Changes to a minibinder against a trigger factor domain

The target was the FKBP-type PPIase domain of trigger factor from Hyphomonas neptunium.

Target sequence: GDAVIVDFVGKIDGEAFEGGTAEQQSVVLGANRFIPGFEEQLLGVKAGEEKELNVSFPEDYPAANLAGKAAVFETKIHEVRAPQTP

Starting binder sequence: STKSRLARIILMAYKDPEEAIREIKELKKILKKELEEDDDEETKKQLEILDELEEGYEKKLKKQ

Predicted structure:
Amino acid sequence: GDAVIVDFVGKIDGEAFEGGTAEQQSVVLGANRFIPGFEEQLLGVKAGEEKELNVSFPEDYPAANLAGKAAVFETKIHEVRAPQTP
Amino acid sequence: STKSRLARIILMAYKDPEEAIREIKELKKILKKELEEDDDEETKKQLEILDELEEGYEKKLKKQ
Repeated sequence: GDAVIVDFVGKIDGEAFEGGTAEQQSVVLGANRFIPGFEEQLLGVKAGEEKELNVSFPEDYPAANLAGKAAVFETKIHEVRAPQTP
Repeated sequence: STKSRLARIILMAYKDPEEAIREIKELKKILKKELEEDDDEETKKQLEILDELEEGYEKKLKKQ
């Protein structure tokens, strides 16, 4: 699948949480490596787009302060890399 | 960056708790070395989060 290069700031109840911020992250869409809903909400995005991703941490997530919490990721798309030909 | 590596660990849906623990321990090694050179509060907070995650995954292993 496509790879998107993104920055994001994760917020719970409107407050950025430690560990929820990243820059220049490569997310391969369809790899199913991220918590449910994260990859799906990046389908169809364009470079330069800004999008809020609404995802929930699983109830059995290992960190109690995040388990079962709804988070909003304020995301900026830098690049979308389709399977490339030379 | 170590900040982005922490975020990746947090957002990953690890199916195998041992894989998560291994990646957490690797990042903790890097952060502990950085802390030896510079007594940085952000690094300390990152280590605290990783300790909590590691403990949580270890509990998952013990529940079988």

All structures and outcomes here were computed, and none was checked by measurement.

Carrying A13Y and E52I, the binder was predicted to attach about as firmly as the starting design, which remained the reference. On the binder's first helix, Y13 kept the backbone hydrogen bond to target R33, while its side chain reached target I35 and P58 and hydrogen-bonded to target D60. On the third helix, I52 lay against target A63 as the glutamate had. The added contacts brought no evident benefit.

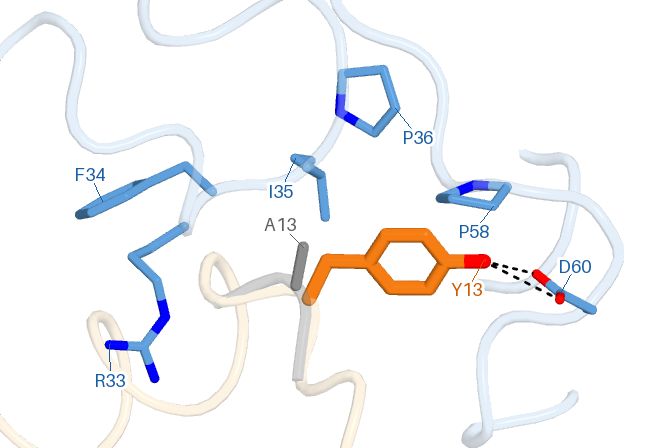
The binder's A13Y change, with the old side chain in gray, the new one in orange and target residues including R33, I35, P58 and D60 in blue. Each close-up shows one of several predicted models, with close polar atoms joined by dashes; some don't hold up in repeat predictions, and the text doesn't count them.

The sequence containing I10P and L11F bound far more loosely in the model. In the reference, binder I10 touched target G19 and F57, and binder L11 sat in a hydrophobic pocket formed by target F8, F34, I35, F38 and F73. The variant could not be placed reliably. Proline may have distorted the first helix, or phenylalanine crowded the pocket.

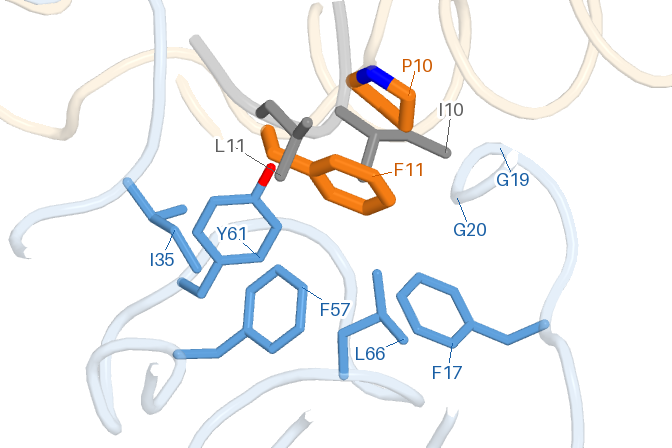
Binder changes I10P and L11F with target G19, I35, F57 and Y61.

The short version for R8T, I9W and M12Y: likely worse binding. Along the first helix, R8 had hydrogen-bonded to target Q25 and the backbone of target S26, I9 had grazed target Y61, and M12 had rested on target R33. Threonine was probably too short to replace the arginine, but there was no trustworthy bound structure to confirm this.

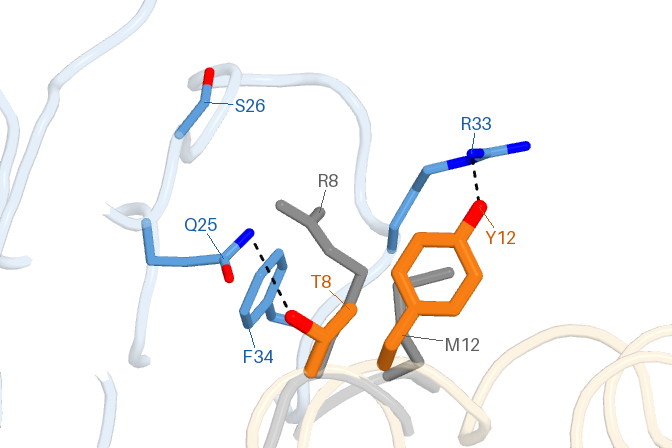
Binder changes R8T and M12Y with target Q25, S26, R33 and F34.

With S4R and L53Y, the binder was expected to attach less firmly. Its R4 preserved the serine's hydrogen bond to the backbone of target E23, and its Y53 spread from target Y61 onto A63 and L66. However, binder R8 lost target S26, binder I10 lost target F57, and binder L11 lost its packing against target I35, suggesting a poorer seat for the first helix.

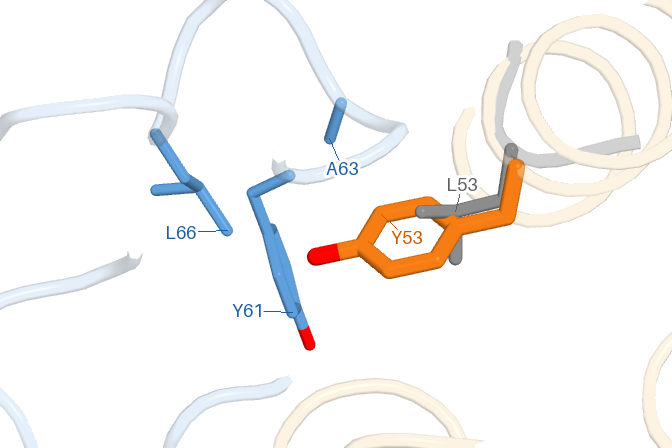
Binder change L53Y beside target Y61, A63 and L66.

The variant containing R8E and I10F was predicted to bind more loosely. Binder E8 only brushed target Q25, having lost the arginine's hydrogen bonds; a carboxylate cannot donate to a backbone carbonyl. Binder F10 kept the backbone hydrogen bond to target Y61 but traded target F57 for L66. Either change could have been responsible.

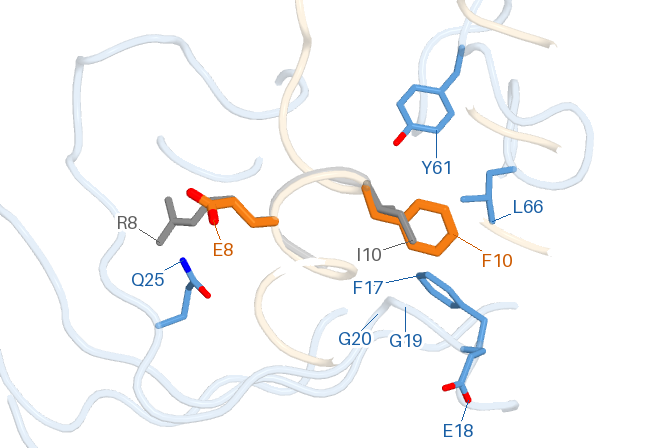
Binder changes R8E and I10F with target G19, Q25, Y61 and L66.

For S4D and M12T, the short version was likely far better binding, and this variant became the reference. Binder D4 kept the bond to the backbone of target E23 and added contact with target A22. Binder T12 touched target F34 as well as R33, which the methionine had already reached. Elsewhere, binder L11 gained target F57, and binder Y14 settled against target P58 and hydrogen-bonded to target D60, although binder A13 and K60 lost their bonds to the target backbone. The pair may have let the first helix sit more snugly, but neither change was tested alone.

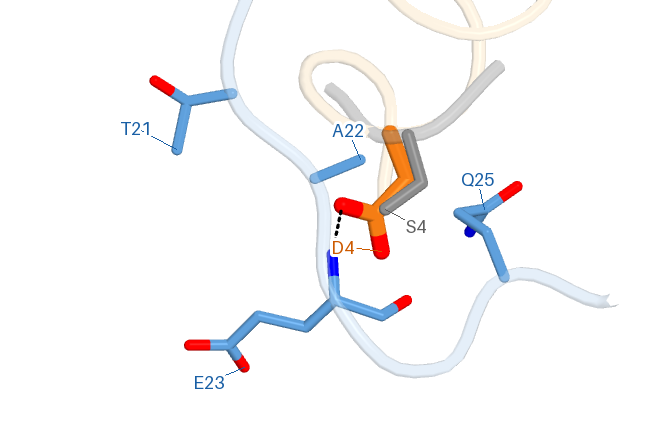
Binder change S4D beside target T21, A22, E23 and Q25.

Carrying I10F and K45H, the binder attached far less firmly in the prediction. Its F10 again gave up target F57, now touching target F17 and L66. Its H45 leaned on target E18, where the lysine had made no lasting contact in this reference, and its E52 stopped packing against target A63. Both variants with F10 thus fared poorly, hinting that isoleucine fitted this spot better than a ring.

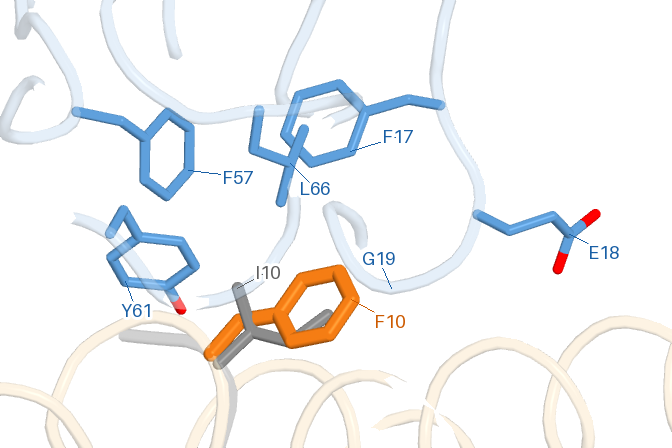
Binder change I10F among target F17, G19, F57, Y61 and L66.

The sequence containing L11M and E42Y bound with about the same predicted tightness and was not kept. Binder M11 reproduced the leucine's pocket contacts, as a flexible hydrophobic side chain plausibly could. On the third helix, Y42 replaced a negative charge near target E18 with a hydrogen bond and packing. That looked favorable, yet the pair gave no net gain.

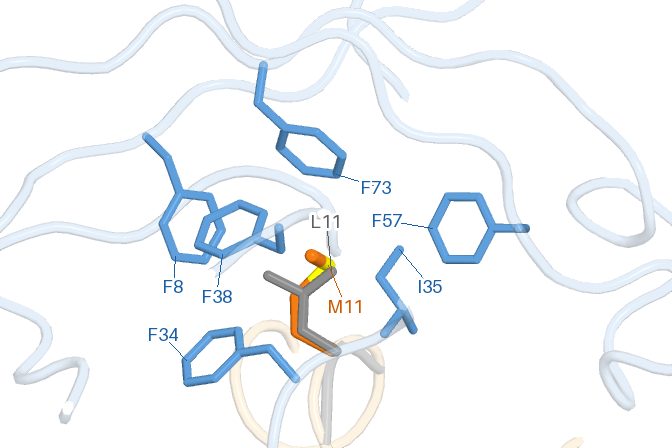
Binder change L11M among target F8, F34, I35, F38, F57 and F73.

The short version for T12E and K15M: likely much worse binding. Binder E12 formed a salt bridge with target R33, but binder M15 only skimmed that residue, whereas the lysine had hydrogen-bonded to target N32 and lain along target R33 and P36. Binder Y14 also lost target P58 and its bond to target D60, and binder R8 its bond to target Q25. The salt bridge apparently could not repay those losses.

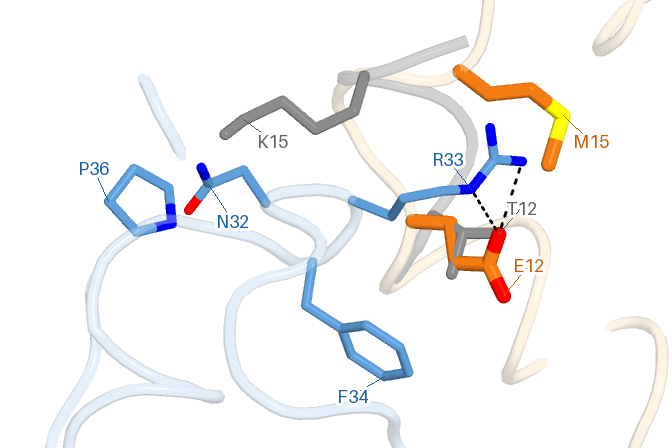
Binder changes T12E and K15M with target N32, R33, F34 and P36.

Given R8I and L11G, the binder was expected to hold less firmly. Its I8 exchanged the arginine's hydrogen bonds for nonpolar contact with target Q25 and F34. Its G11 kept the backbone bond to target I35 but had no side chain to fill the pocket, which probably sacrificed hydrophobic burial. Binder T12 also came away from target R33 and F34.

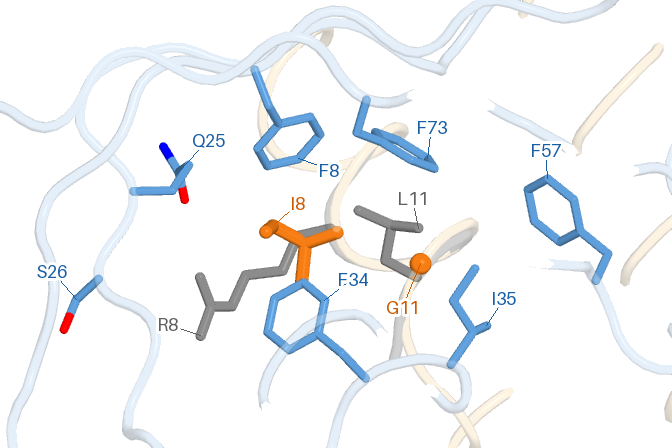
Binder changes R8I and L11G with target F8, Q25, S26, F34 and I35.

The sequence containing R8K and L53I was modelled as binding far more loosely, though both changes were conservative. Binder K8 found no stable partner, suggesting that arginine's reach and hydrogen bonding mattered beyond its charge. Binder I53 only grazed target Y61, on which the leucine had rested. Binder T12 lost its packing too, and binder Y14 left target P58.

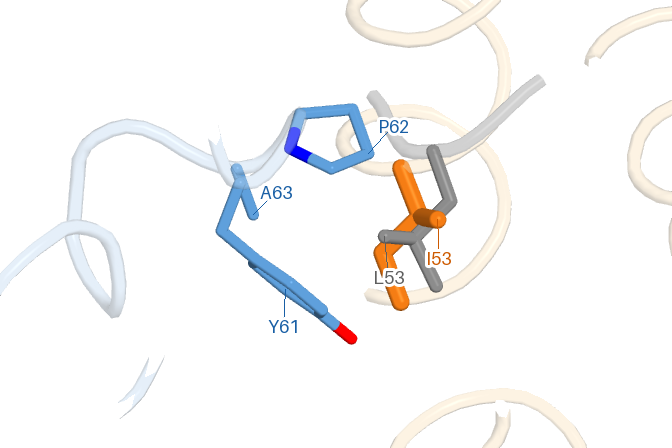
Binder change L53I beside target Y61, P62 and A63.

For Q46Y and Y57F, the answer was likely no real change, so the reference stood. Binder Y46 hydrogen-bonded to target E18, which the glutamine had scarcely reached, and binder F57 added target Y61 to the existing contact with target P62. Binder E52 and L53 lost their contacts, so gains and losses along the third helix may have cancelled.

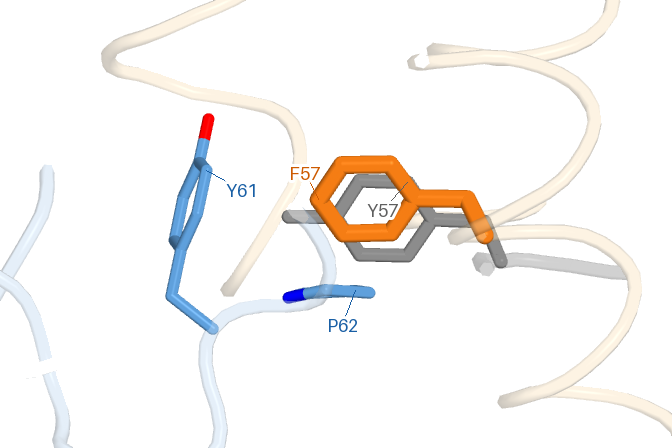
Binder change Y57F beside target Y61 and P62.

Carrying R8M, I49T and E52D, the binder was predicted to attach less firmly. Its M8 lay against target Q25 and F34 without the arginine's hydrogen bonds. The smaller T49 hardly reached target E18, and the shorter D52 lost both target A63 and the glutamate's bond to the backbone of target A64. Each change gave something up, so the cost could not be assigned to one.

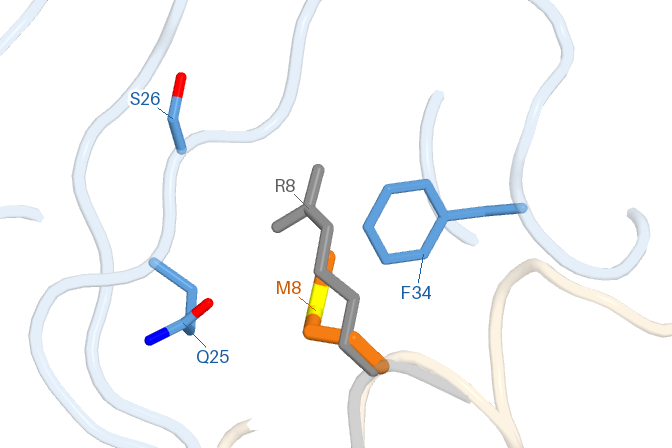
Binder change R8M beside target Q25, S26 and F34.

The variant containing L6A and E52V bound more loosely in the model. Binder A6 no longer reached target G19, where the lack of a side chain had presumably let leucine lie close to the backbone. Binder V52 still touched target A63, but its side chain could not hydrogen-bond to target A64. Either loss may have counted.

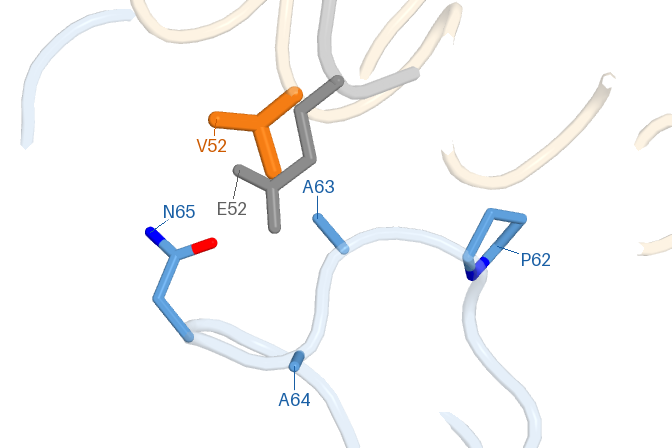
Binder change E52V beside target P62, A63, A64 and N65.

The short version for L11F and T12Y: likely far worse binding. Binder F11 stayed in the pocket but lost target F38 and spread to target F17 and G20, while binder Y12 kept the threonine's partners. Further back along the helix, R8 lost its hydrogen bonds and D4 left target A22. The added bulk may have shifted the helix.

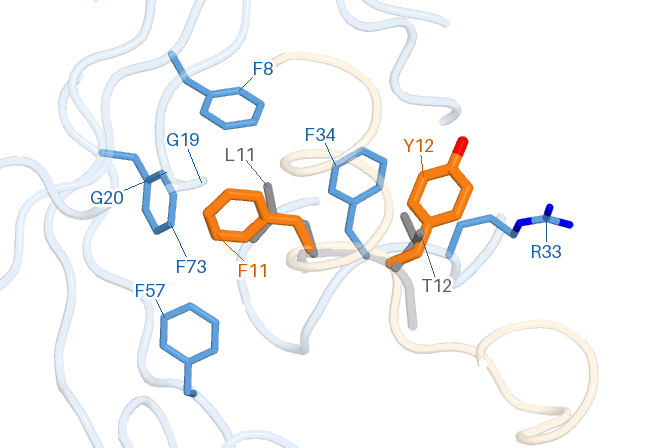
Binder changes L11F and T12Y with target F8, R33, F34, F57 and F73.

With L11M and G56Y, the binder was expected to attach far less firmly. Its M11 again matched the leucine's contacts, and its Y56 pressed on target P62, which the glycine had only brushed. Binder R8, T12 and Y14 lost target S26, F34 and P58, respectively. Since methionine had been tolerated earlier, suspicion fell on the bulk at position 56, though no variant isolated it.

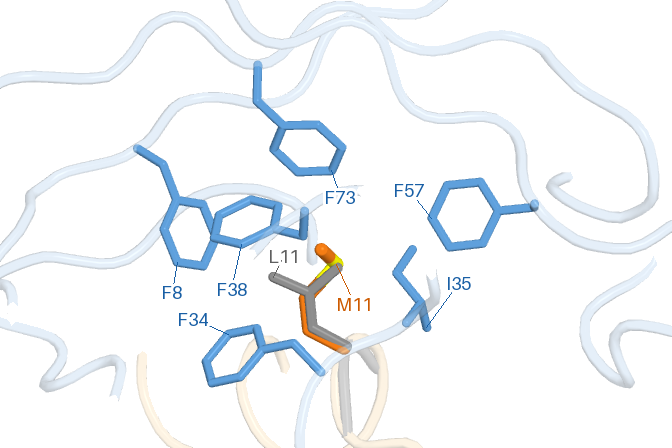
Binder change L11M with target F8, F34, I35, F38, F57 and F73.

The sequence containing K3R, T12E and E37K was predicted to bind more loosely. Binder R3 made slighter contact with target T21 than the lysine had, and position 37, on the binder's second helix, had no persistent target contact before or after. Binder E12 again formed a salt bridge with target R33, and binder Y14 again lost target P58 and D60. That recurrence suggested glutamate at position 12 might disturb the tyrosine's placement.

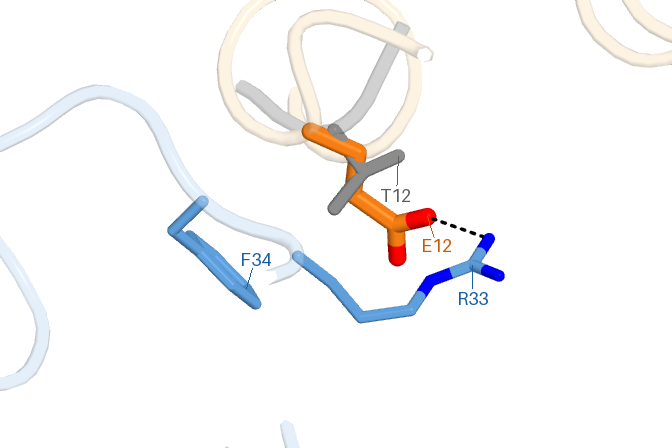
Binder change T12E beside target R33 and F34.

For K3R, K45R and K60M, the short version was likely better binding, and this variant became the reference. On the third helix, R45 formed a salt bridge with target E18 that the lysine had not made, and M60 rested on target P62 where the lysine had merely grazed target D60. Binder R3 again eased away from target T21. Charge pairing and nonpolar contact with the proline ring were both plausible sources of the gain.

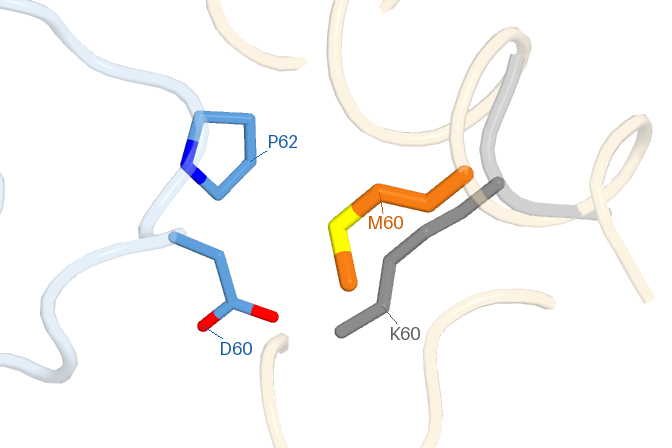
Binder change K60M beside target D60 and P62.

Carrying A7L, K15L and E52L, the binder attached far less firmly in the model. Its L7 reached beyond target F8 to G20 and A22, while binder D4 lost target A22 and E23 and binder R8 lost its bond to target Q25, as though the leucine needed too much room. Binder L15 kept target R33 but lost N32 and P36, and binder L52 traded target A63 and A64 for N65. Crowding and lost hydrogen bonds could both have contributed.

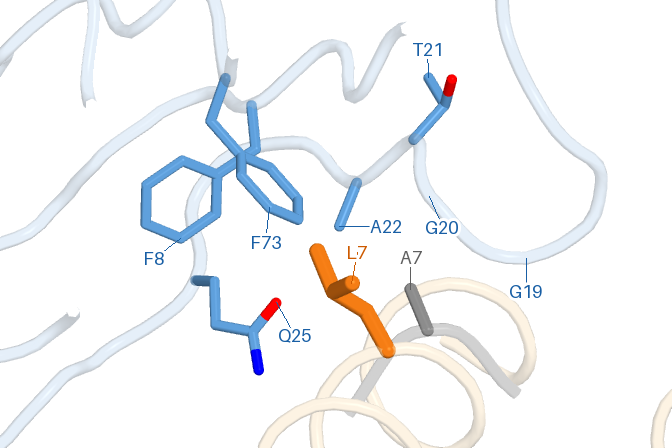
Binder change A7L among target F8, G20, A22 and Q25.

The best design overall combined S4D and M12T with K3R, K45R and K60M. It was predicted to bind far better than the start, and its interface was modelled with confidence.

Final binder sequence: STRDRLARIILTAYKDPEEAIREIKELKKILKKELEEDDDEETKRQLEILDELEEGYEKMLKKQ

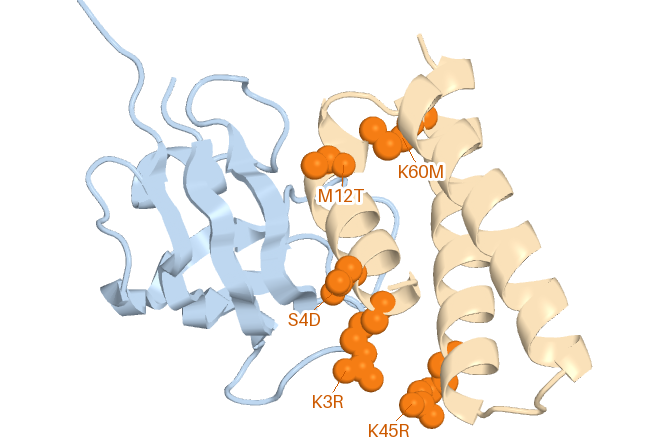
The whole final complex, with the target in pale blue, the binder in pale orange and side chains that differ from the start as orange spheres.

The predictions favored a first helix seated closely over the target's aromatic pocket, with leucine or perhaps methionine at binder position 11, isoleucine at 10, a small alanine at 7 and leucine at 6. Around that core they favored polar binder residues: D4 at target A22 and E23, R8 bonding to target Q25 and S26, a compact T12 against target R33 and F34, Y14 at target P58 and D60, and K15 reaching target N32. On the third helix, they favored R45 opposite the target's acidic E18, E52 bonding to the backbone of target A64, and the nonpolar surfaces of L53, Y57 and M60 against target Y61 and P62.

Because changes always came in groups, the warnings remained inferences. The predictions went against variants that replaced binder R8 or K15, put proline or phenylalanine at 10, emptied or enlarged 11, placed glutamate or tyrosine at 12, swapped L53, or added bulk at 7 or 56. New contacts seldom helped predicted binding when they came at the expense of the first helix's hydrogen bonds and packing.